Student: The target is a DUF2690 domain-containing protein from Streptomyces, or one domain of it; DUF marks a domain of unknown function. The binder is a 63-residue minibinder.
Target sequence: MTLAGAGTASAGTGPRPAPADAPARAAAGAPTEAGNPLSARALEAGVCADAYQIGTTSYAYRGTEQIASVKQFYSPECDENYGYVWVWKSFLDKKIKFDLQVGVWSYDRSTLLGVRREYDSLNQEFWGNGADTVDDCTSGDGTLTIASEPGSYAARTSKRC
Starting binder sequence: RFPEYSDAAFYRSMLENSAPFLGRSGPEAREVYEDLRDQVADLADKDPEIRALLEELERKLAQ

Computed backbone of the complex, before any changes:
Amino acid sequence: MTLAGAGTASAGTGPRPAPADAPARAAAGAPTEAGNPLSARALEAGVCADAYQIGTTSYAYRGTEQIASVKQFYSPECDENYGYVWVWKSFLDKKIKFDLQVGVWSYDRSTLLGVRREYDSLNQEFWGNGADTVDDCTSGDGTLTIASEPGSYAARTSKRC
Amino acid sequence: RFPEYSDAAFYRSMLENSAPFLGRSGPEAREVYEDLRDQVADLADKDPEIRALLEELERKLAQ
């Protein structure tokens, strides 16, 4: 969609040919707190396009602030579960680098699957790899750690069987 | 760089980190506490340390 010639693309005036790749990528694959399986990072993790959230969102807390949302996703087409973490802008604005682990906890196997990790990050969006756990009871699982602080900031979503 | 995974260690950390939020977050705090309690219910029946943490969180709600 062009911005300059785009008196056609949206209500009101539409002026903006930014580089086609940048605007199209932002519009088509923009990450959201709700989770966008079409985002660039979801594609890198192998998240299937039909994935949708199951269970409730849980939150990680640091002091009196919520700093991240944790969700679980399910793809019926790919028959997989995925963990998802969204780090809140209010925390990102502090510019504190963190380590992030995301995955799916299987209660049946007592282990974390579909795990991805990122170290020394300031990114907002994190997806786990696909987990072959749809026949298990599972939760989305997220852990955030900061090198200068003891402990971890973590949450699991509601258990789904 | 991440804690060793066991259910008890994970949930202890999660419960401990929620305590300041529960003491200061106003009307949503009860709902957050109830979700945490429901998540750890089976473990709390078997682990006195987890049960004690839930009791502490409930006291935070009363502040």
What does the site look like, and how is binding judged?

Tutor: The site is mostly strands, with loops at its edges. It mixes aromatic residues (Y59, Y61, W105, Y119, Y153) with charged ones (D99, D141, R117, R156). The binder meets it with its N-terminal loop and helices 1 and 2. Every structure and binding effect discussed here is computed from structure, not measured. The starting design is the first baseline.

Student: Take D7N. D7, in the binder's loop, hydrogen-bonds and packs against target W105 and forms a salt bridge with target R156. Does D7N make this a weaker binder of the target?

Tutor: No, predicted binding is unchanged, so the baseline stays. N7 loses the W105 contact but hydrogen-bonds to R156. That polar link probably makes up for the lost charge pairing.

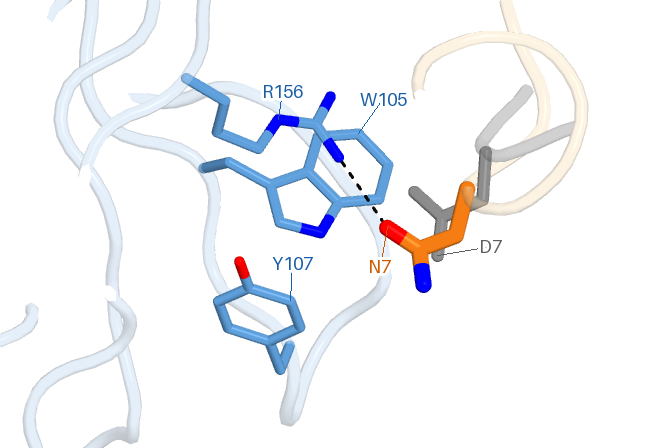
The D7N mutation near target residues W105, Y107 and R156, with the old side chain in gray, the new one in orange and the target's residues in blue. The close-ups each come from a single predicted structure, whose polar contacts are dashed; the text goes by what most predictions agree on, which may be fewer bonds.

Student: The next variant combines R1S, F2L and P20E. R1 pairs with target D99 and D120 and lies against Y119. F2 sits among D99, L100, Q101, R117, Y119, T143 and T145, and P20 rests on G63. Is the binder improved by this trio?

Tutor: It appears not; predicted binding worsens, and the baseline stays. The model can't place any of the three new side chains with confidence. S1 has no charge to offer the aspartates, which may contribute, but the three effects can't be separated.

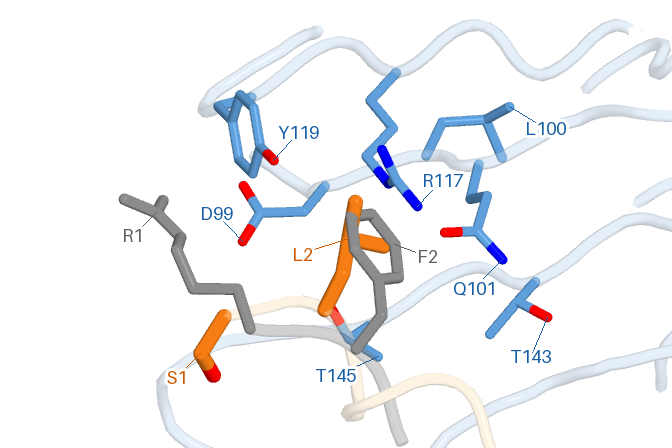
F2L and R1S near target residues D99, L100, Q101, R117, Y119, T143 and T145.

Student: Y5Q is also in the loop, where Y5 only grazes target W105 and T143. Would it likely compromise the binder's hold on the target?

Tutor: Unlikely; the modelled hold tightens, and Y5Q joins the baseline. Yet Q5 makes no lasting contact with the target. Nearby, S18 gains target Y61 while N17 loses Y153. These contacts don't explain the gain.

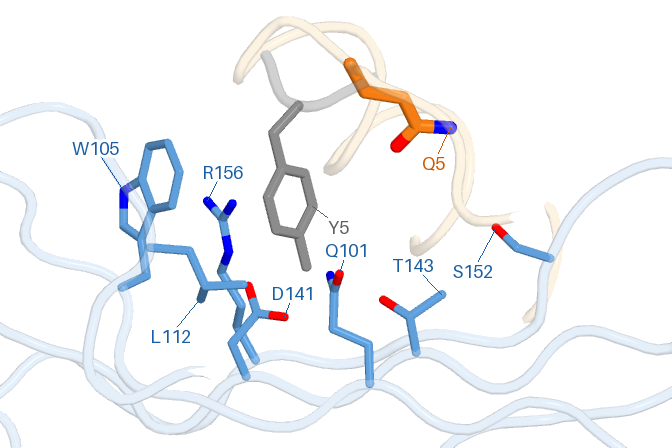
Y5Q near target residues Q101, W105, L112, D141, T143, S152 and R156.

Student: On helix 1, N17 hydrogen-bonds to the backbone of target S152. Is binding better after N17M, or not?

Tutor: Not better; it is predicted to be unchanged, and the baseline stays. M17 lies against target Y153 instead, while F10 loses its contact with D141. A nonpolar contact has probably replaced a polar one at little net cost.

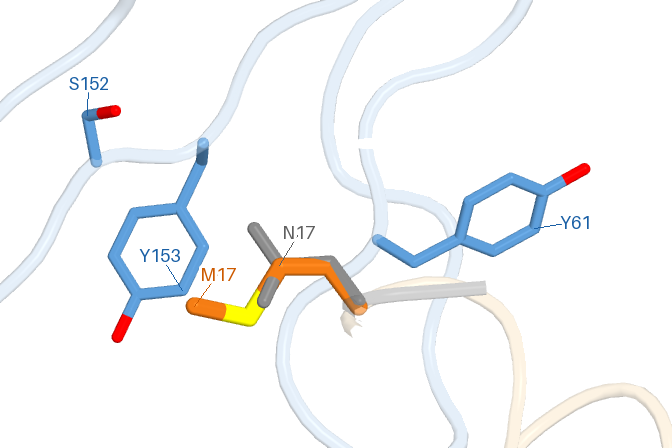
N17M near target residues Y61, S152 and Y153.

Student: S13, also on helix 1, lightly brushes target S152 in the current baseline. Say whether S13I raises binding.

Tutor: It does, by prediction, and S13I is carried forward. I13 still only brushes S152, though N17 now also reaches target Y61. The direct contacts at position 13 hardly change, so they don't account for the improvement.

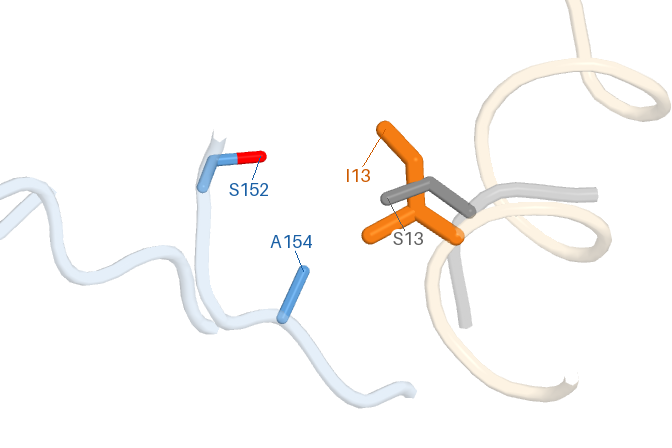
S13I near target residues S152 and A154.

Student: On helix 2, Q39 hydrogen-bonds to the backbone of target R156. After Q39E, does the binder bind the target more or less avidly?

Tutor: Less avidly, according to the model, so Q39 stays in the baseline. E39 hydrogen-bonds to target S58 instead, and M14 loses its contact with R156. The new bond probably doesn't repay what is lost.

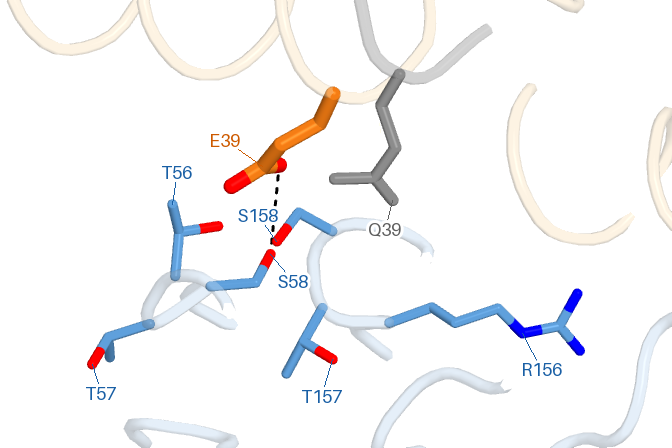
Q39E near target residues T56, T57, S58, R156, T157 and S158.

Student: Now D7E, M14Q and Q39E together. D7 touches target W105 and pairs with R156, M14 covers A155 and R156, and Q39 bonds to R156's backbone. Does this trio make a weaker binder?

Tutor: Yes, much weaker by prediction; the baseline stays. E7 moves to target Y107. Q14 bonds to S58 and to R156's backbone and still touches A155, while E39 only skims R156, T157 and S158. N17 loses Y61 and R24 loses T64. The contacts don't show which mutation is to blame.

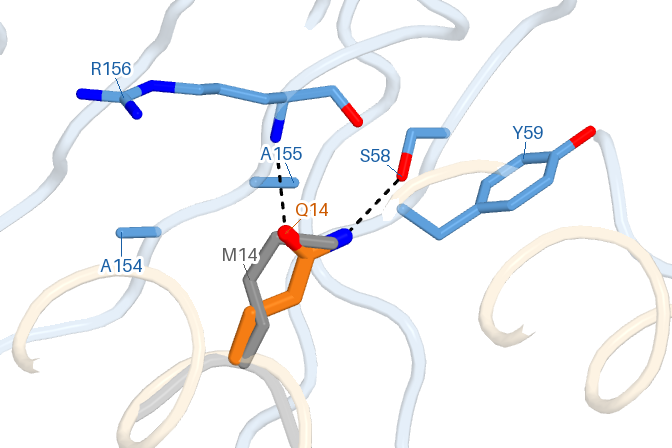
M14Q near target residues S58, Y59, A154, A155 and R156.

Student: F21, on helix 1, nestles against target Y61, T64 and Q66. Is the binder improved by F21E?

Tutor: It appears not; predicted binding worsens greatly, and F21 stays. E21 has no reliable placement. The likely reason is that a charged side chain can't replace the nonpolar contact phenylalanine makes with Y61.

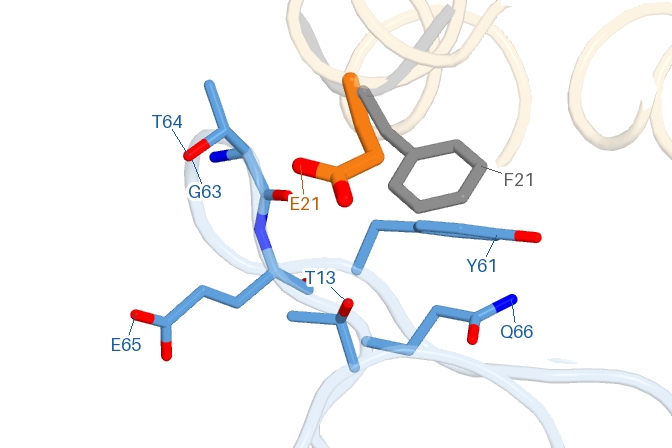
F21E near target residues T13, Y61, G63, T64, E65 and Q66, with the variant laid onto the earlier design's pose.

Student: F2 still fills its pocket of D99, L100, Q101, R117, Y119, T143 and T145. Would F2Y likely compromise the hold on the target?

Tutor: Yes, the model expects a weaker hold, and F2 stays. Y2 merely grazes target R117, and N17 loses Y61. Tyrosine adds a polar hydroxyl, which this pocket probably accommodates poorly.

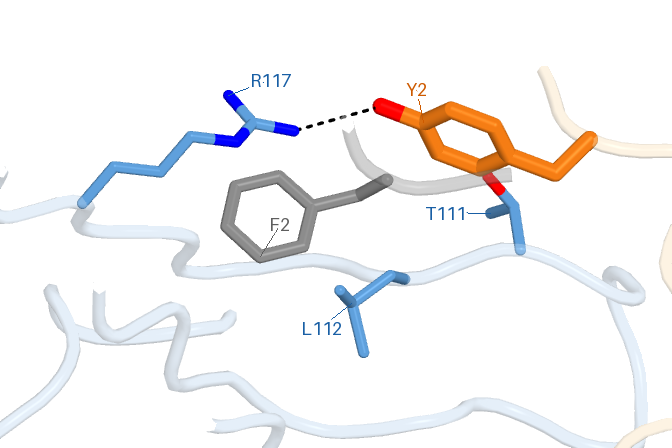
F2Y near target residues T111, L112 and R117, with the old binder laid onto the new pose.

Student: The next variant joins F10T, M14Q and Q39E. F10 packs against target D141, A154, A155 and R156; M14 covers A155 and R156; Q39 bonds to R156's backbone. Is binding better after these three, or not?

Tutor: Better, and by a large predicted margin; all three enter the baseline. T10 keeps F10's neighbours and adds hydrogen bonds to D141 and R156. Q14 bonds to S58 and Y59's backbone and touches Y61 and A155. E39 bonds to S58 and meets S158. P3 gains T143 and S152, and Q5 gains W105, though D7 loses its salt bridge with R156. The added polar contacts probably help, but the credit belongs to the set.

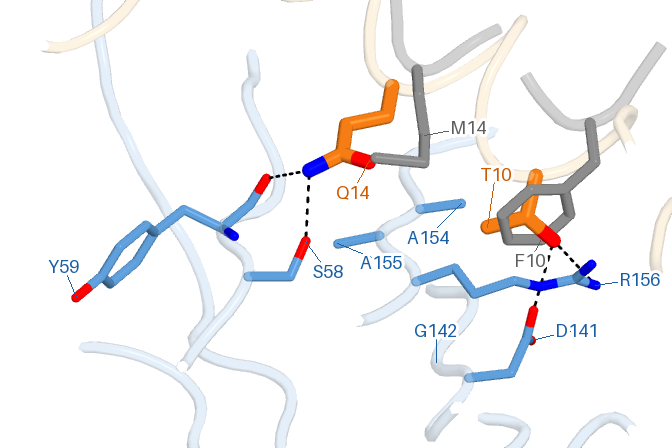
F10T and M14Q near target residues S58, Y59, D141, G142, A154, A155 and R156.

Student: L61, on helix 3, doesn't touch the target. Say whether L61A raises binding.

Tutor: It doesn't; it is predicted to lower it greatly, and L61 stays. A61 doesn't touch the target either, but the whole pose shifts. S6 and D7 lose their backbone hydrogen bonds to R156, and T10 loses its bond to D141. Trimming the leucine may weaken the binder's own packing.

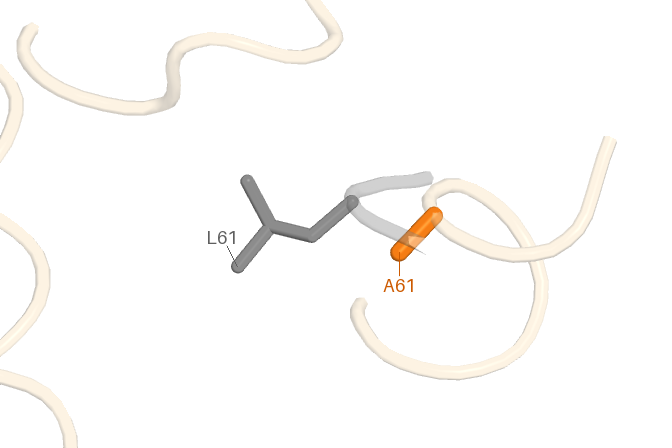
L61A with the old binder laid onto the new pose; no target residue is close enough to be drawn.

Student: R24, on helix 1, lies against target T64. After R24Q, does the binder bind more or less avidly?

Tutor: Apparently neither; modelled binding looks unchanged, and the baseline keeps R24. Q24 stays against T64 and hydrogen-bonds to its backbone. Another long, polar side chain seems to serve here.

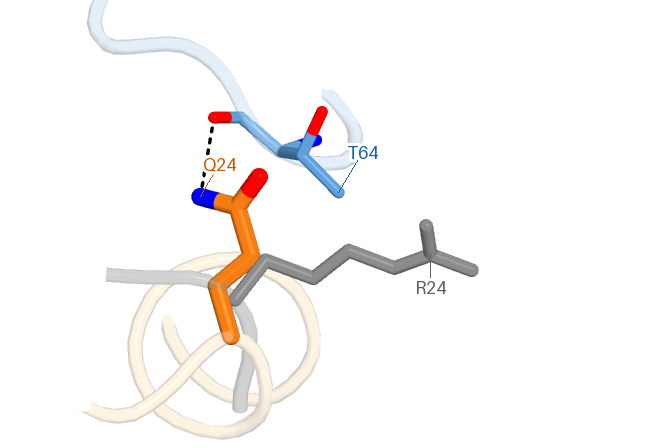
R24Q near target residue T64.

Student: Next come N17D, P20L and R24Y together. N17 touches target Y61 and bonds to S152's backbone, P20 rests on G63, and R24 lies against T64. Does this trio weaken the binder?

Tutor: Yes, greatly, by prediction; the baseline stays. None of the new side chains settles into a trustworthy position, so the contacts can't tell the three mutations apart.

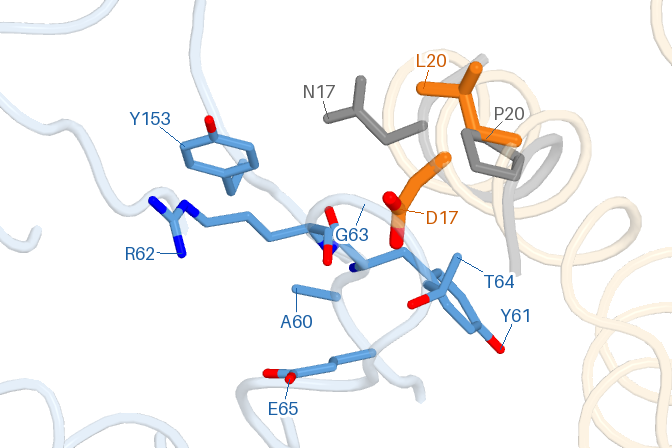
N17D and P20L near target residues A60, Y61, R62, G63, T64, E65 and Y153, with the variant laid onto the earlier design's pose.

Student: Back to F2 and its unchanged pocket. Is the binder improved by F2W?

Tutor: It appears not; predicted binding worsens greatly, and F2 stays. W2 can't be placed reliably. Tryptophan is aromatic too, so its extra bulk is the likely problem.

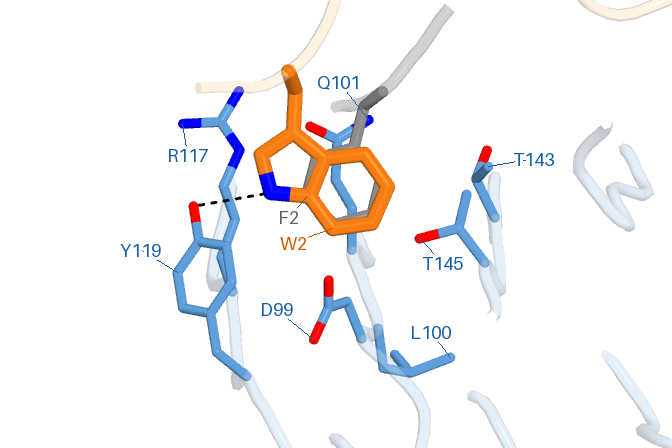
F2W near target residues D99, L100, Q101, R117, Y119, T143 and T145.

Student: L36, on helix 2, just grazes target Y61. Would L36V likely compromise the hold?

Tutor: Yes, the predicted loss is large, and L36 stays. V36 grazes Y61 just as before. Elsewhere, Y11 loses target T157 and E39 loses S158, but the contacts don't show why so small a change costs so much.

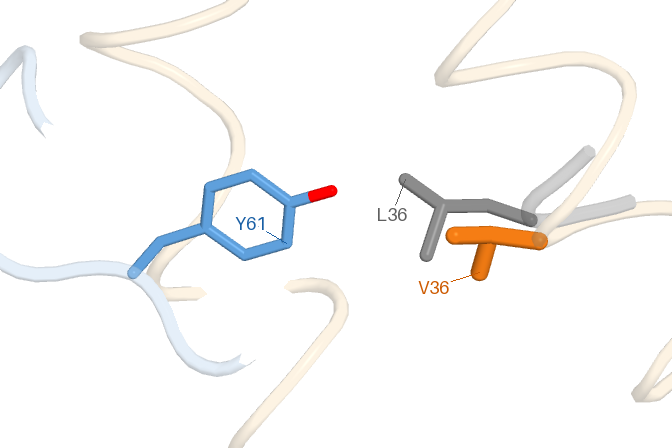
L36V near target residue Y61.

Student: F21 now touches target Y61, T64, E65 and Q66, and its backbone bonds with that of G63. Is binding better after F21N, or not?

Tutor: Not; it's far worse by prediction, and F21 stays. N21 keeps Y61 and T64 but loses E65, Q66 and the backbone bond. As with glutamate, a polar side chain probably can't supply phenylalanine's nonpolar bulk.

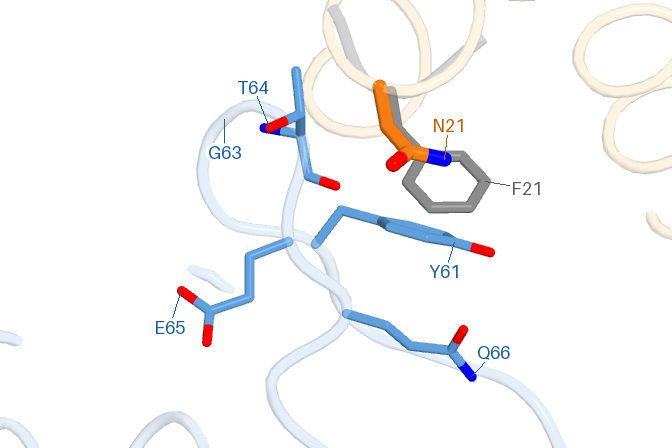
F21N near target residues Y61, G63, T64, E65 and Q66.

Student: R24 still lies against target T64. Say whether R24L raises binding.

Tutor: It doesn't; the model has it falling greatly, and R24 stays. L24 makes no lasting contact with the target. Unlike arginine or glutamine, leucine has no polar group to offer, which may be why it fares worse.

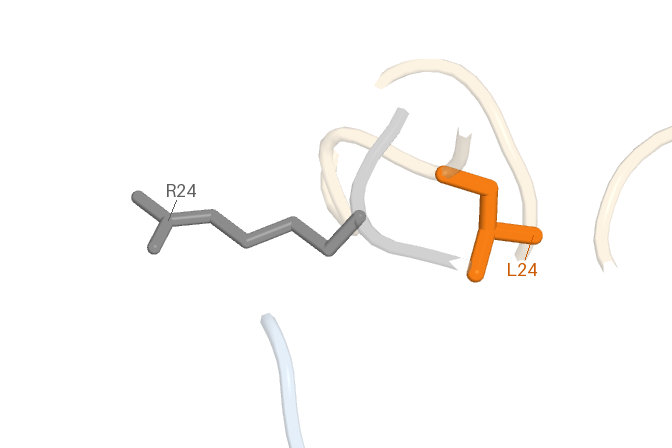
R24L with the old binder laid onto the new pose; no target residue is close enough to be drawn.

Student: Q14 now bonds to target S58 and Y59's backbone and touches Y61 and A155. After Q14R, does the binder bind more or less avidly?

Tutor: Far less avidly, the model suggests, and Q14 stays. R14 has no dependable position. Its positive charge probably sits poorly near target R156.

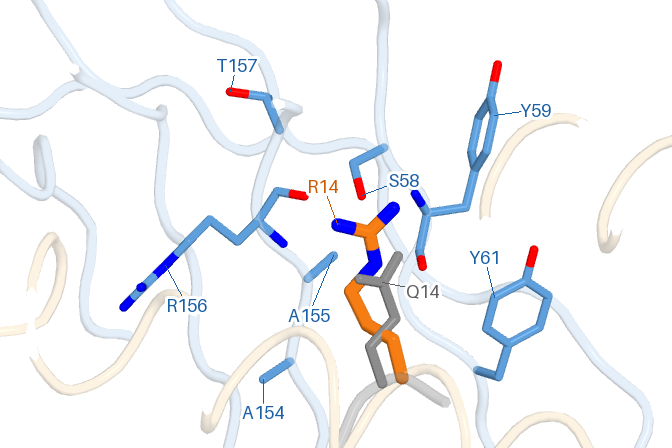
Q14R near target residues S58, Y59, Y61, A154, A155, R156 and T157, with the variant laid onto the earlier design's pose.

Student: Now Q5L, S6M and I13H together. Q5 touches target W105 and bonds to R156, S6's backbone also bonds to R156, and I13 covers Y153 and A154. Does this trio make a weaker binder?

Tutor: Yes, much weaker by prediction; the baseline stays. All three new side chains lack a confident placement. Q5L removes a polar group that bonds to R156, which may matter, but no single mutation can be blamed.

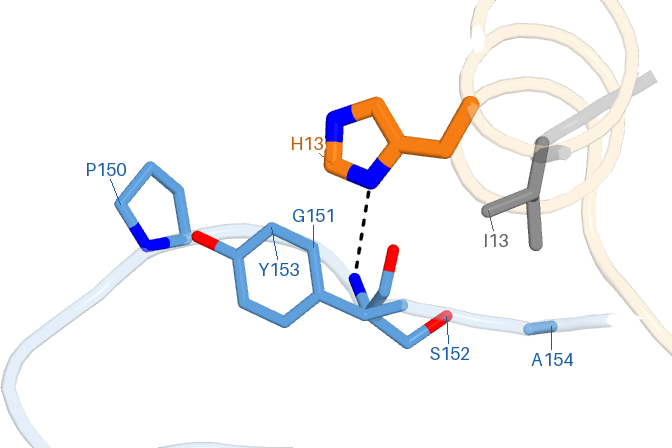
I13H near target residues P150, G151, S152, Y153 and A154.

Student: Which design ends up best?

Tutor: The baseline carrying Y5Q, S13I, F10T, M14Q and Q39E, predicted to bind far better than the start.
Best binder sequence: RFPEQSDAATYRIQLENSAPFLGRSGPEAREVYEDLRDEVADLADKDPEIRALLEELERKLAQ

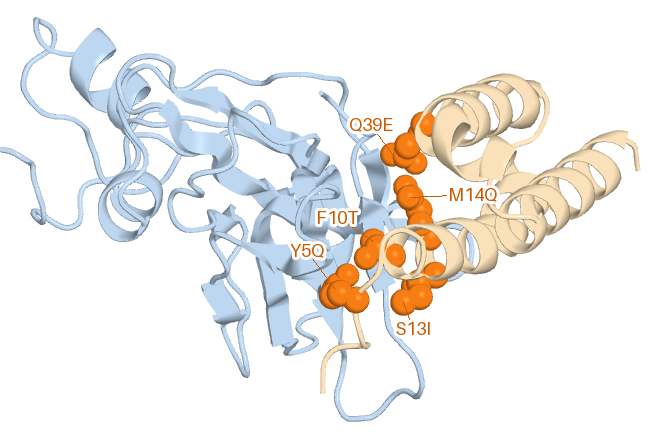
The whole complex, with the target in pale blue, the binder in pale orange and the side chains that differ from the start as orange spheres.

Student: So what does this target want from a binder?

Tutor: The predictions favor two phenylalanine anchors. F2 fills the pocket around L100 and Y119, where tyrosine and tryptophan both fare worse. F21 covers Y61 and T64, where glutamate and asparagine both fail badly.

Between them, the predictions favor polar side chains facing S58, D141 and R156: T10, Q14 and E39. These are supported as a set, since Q39E alone does worse. Arginine at position 14 is best avoided.

At position 24, arginine and glutamine do equally well and leucine does poorly. Position 17 accepts asparagine or methionine, and position 7 aspartate or asparagine. Glutamine at 5 and isoleucine at 13 are favored, though the contacts at the time don't say why.

L36 and L61 are worth keeping even though they do little or nothing at the interface. R1, S6 and P20 changed only within losing trios, so their own worth remains open.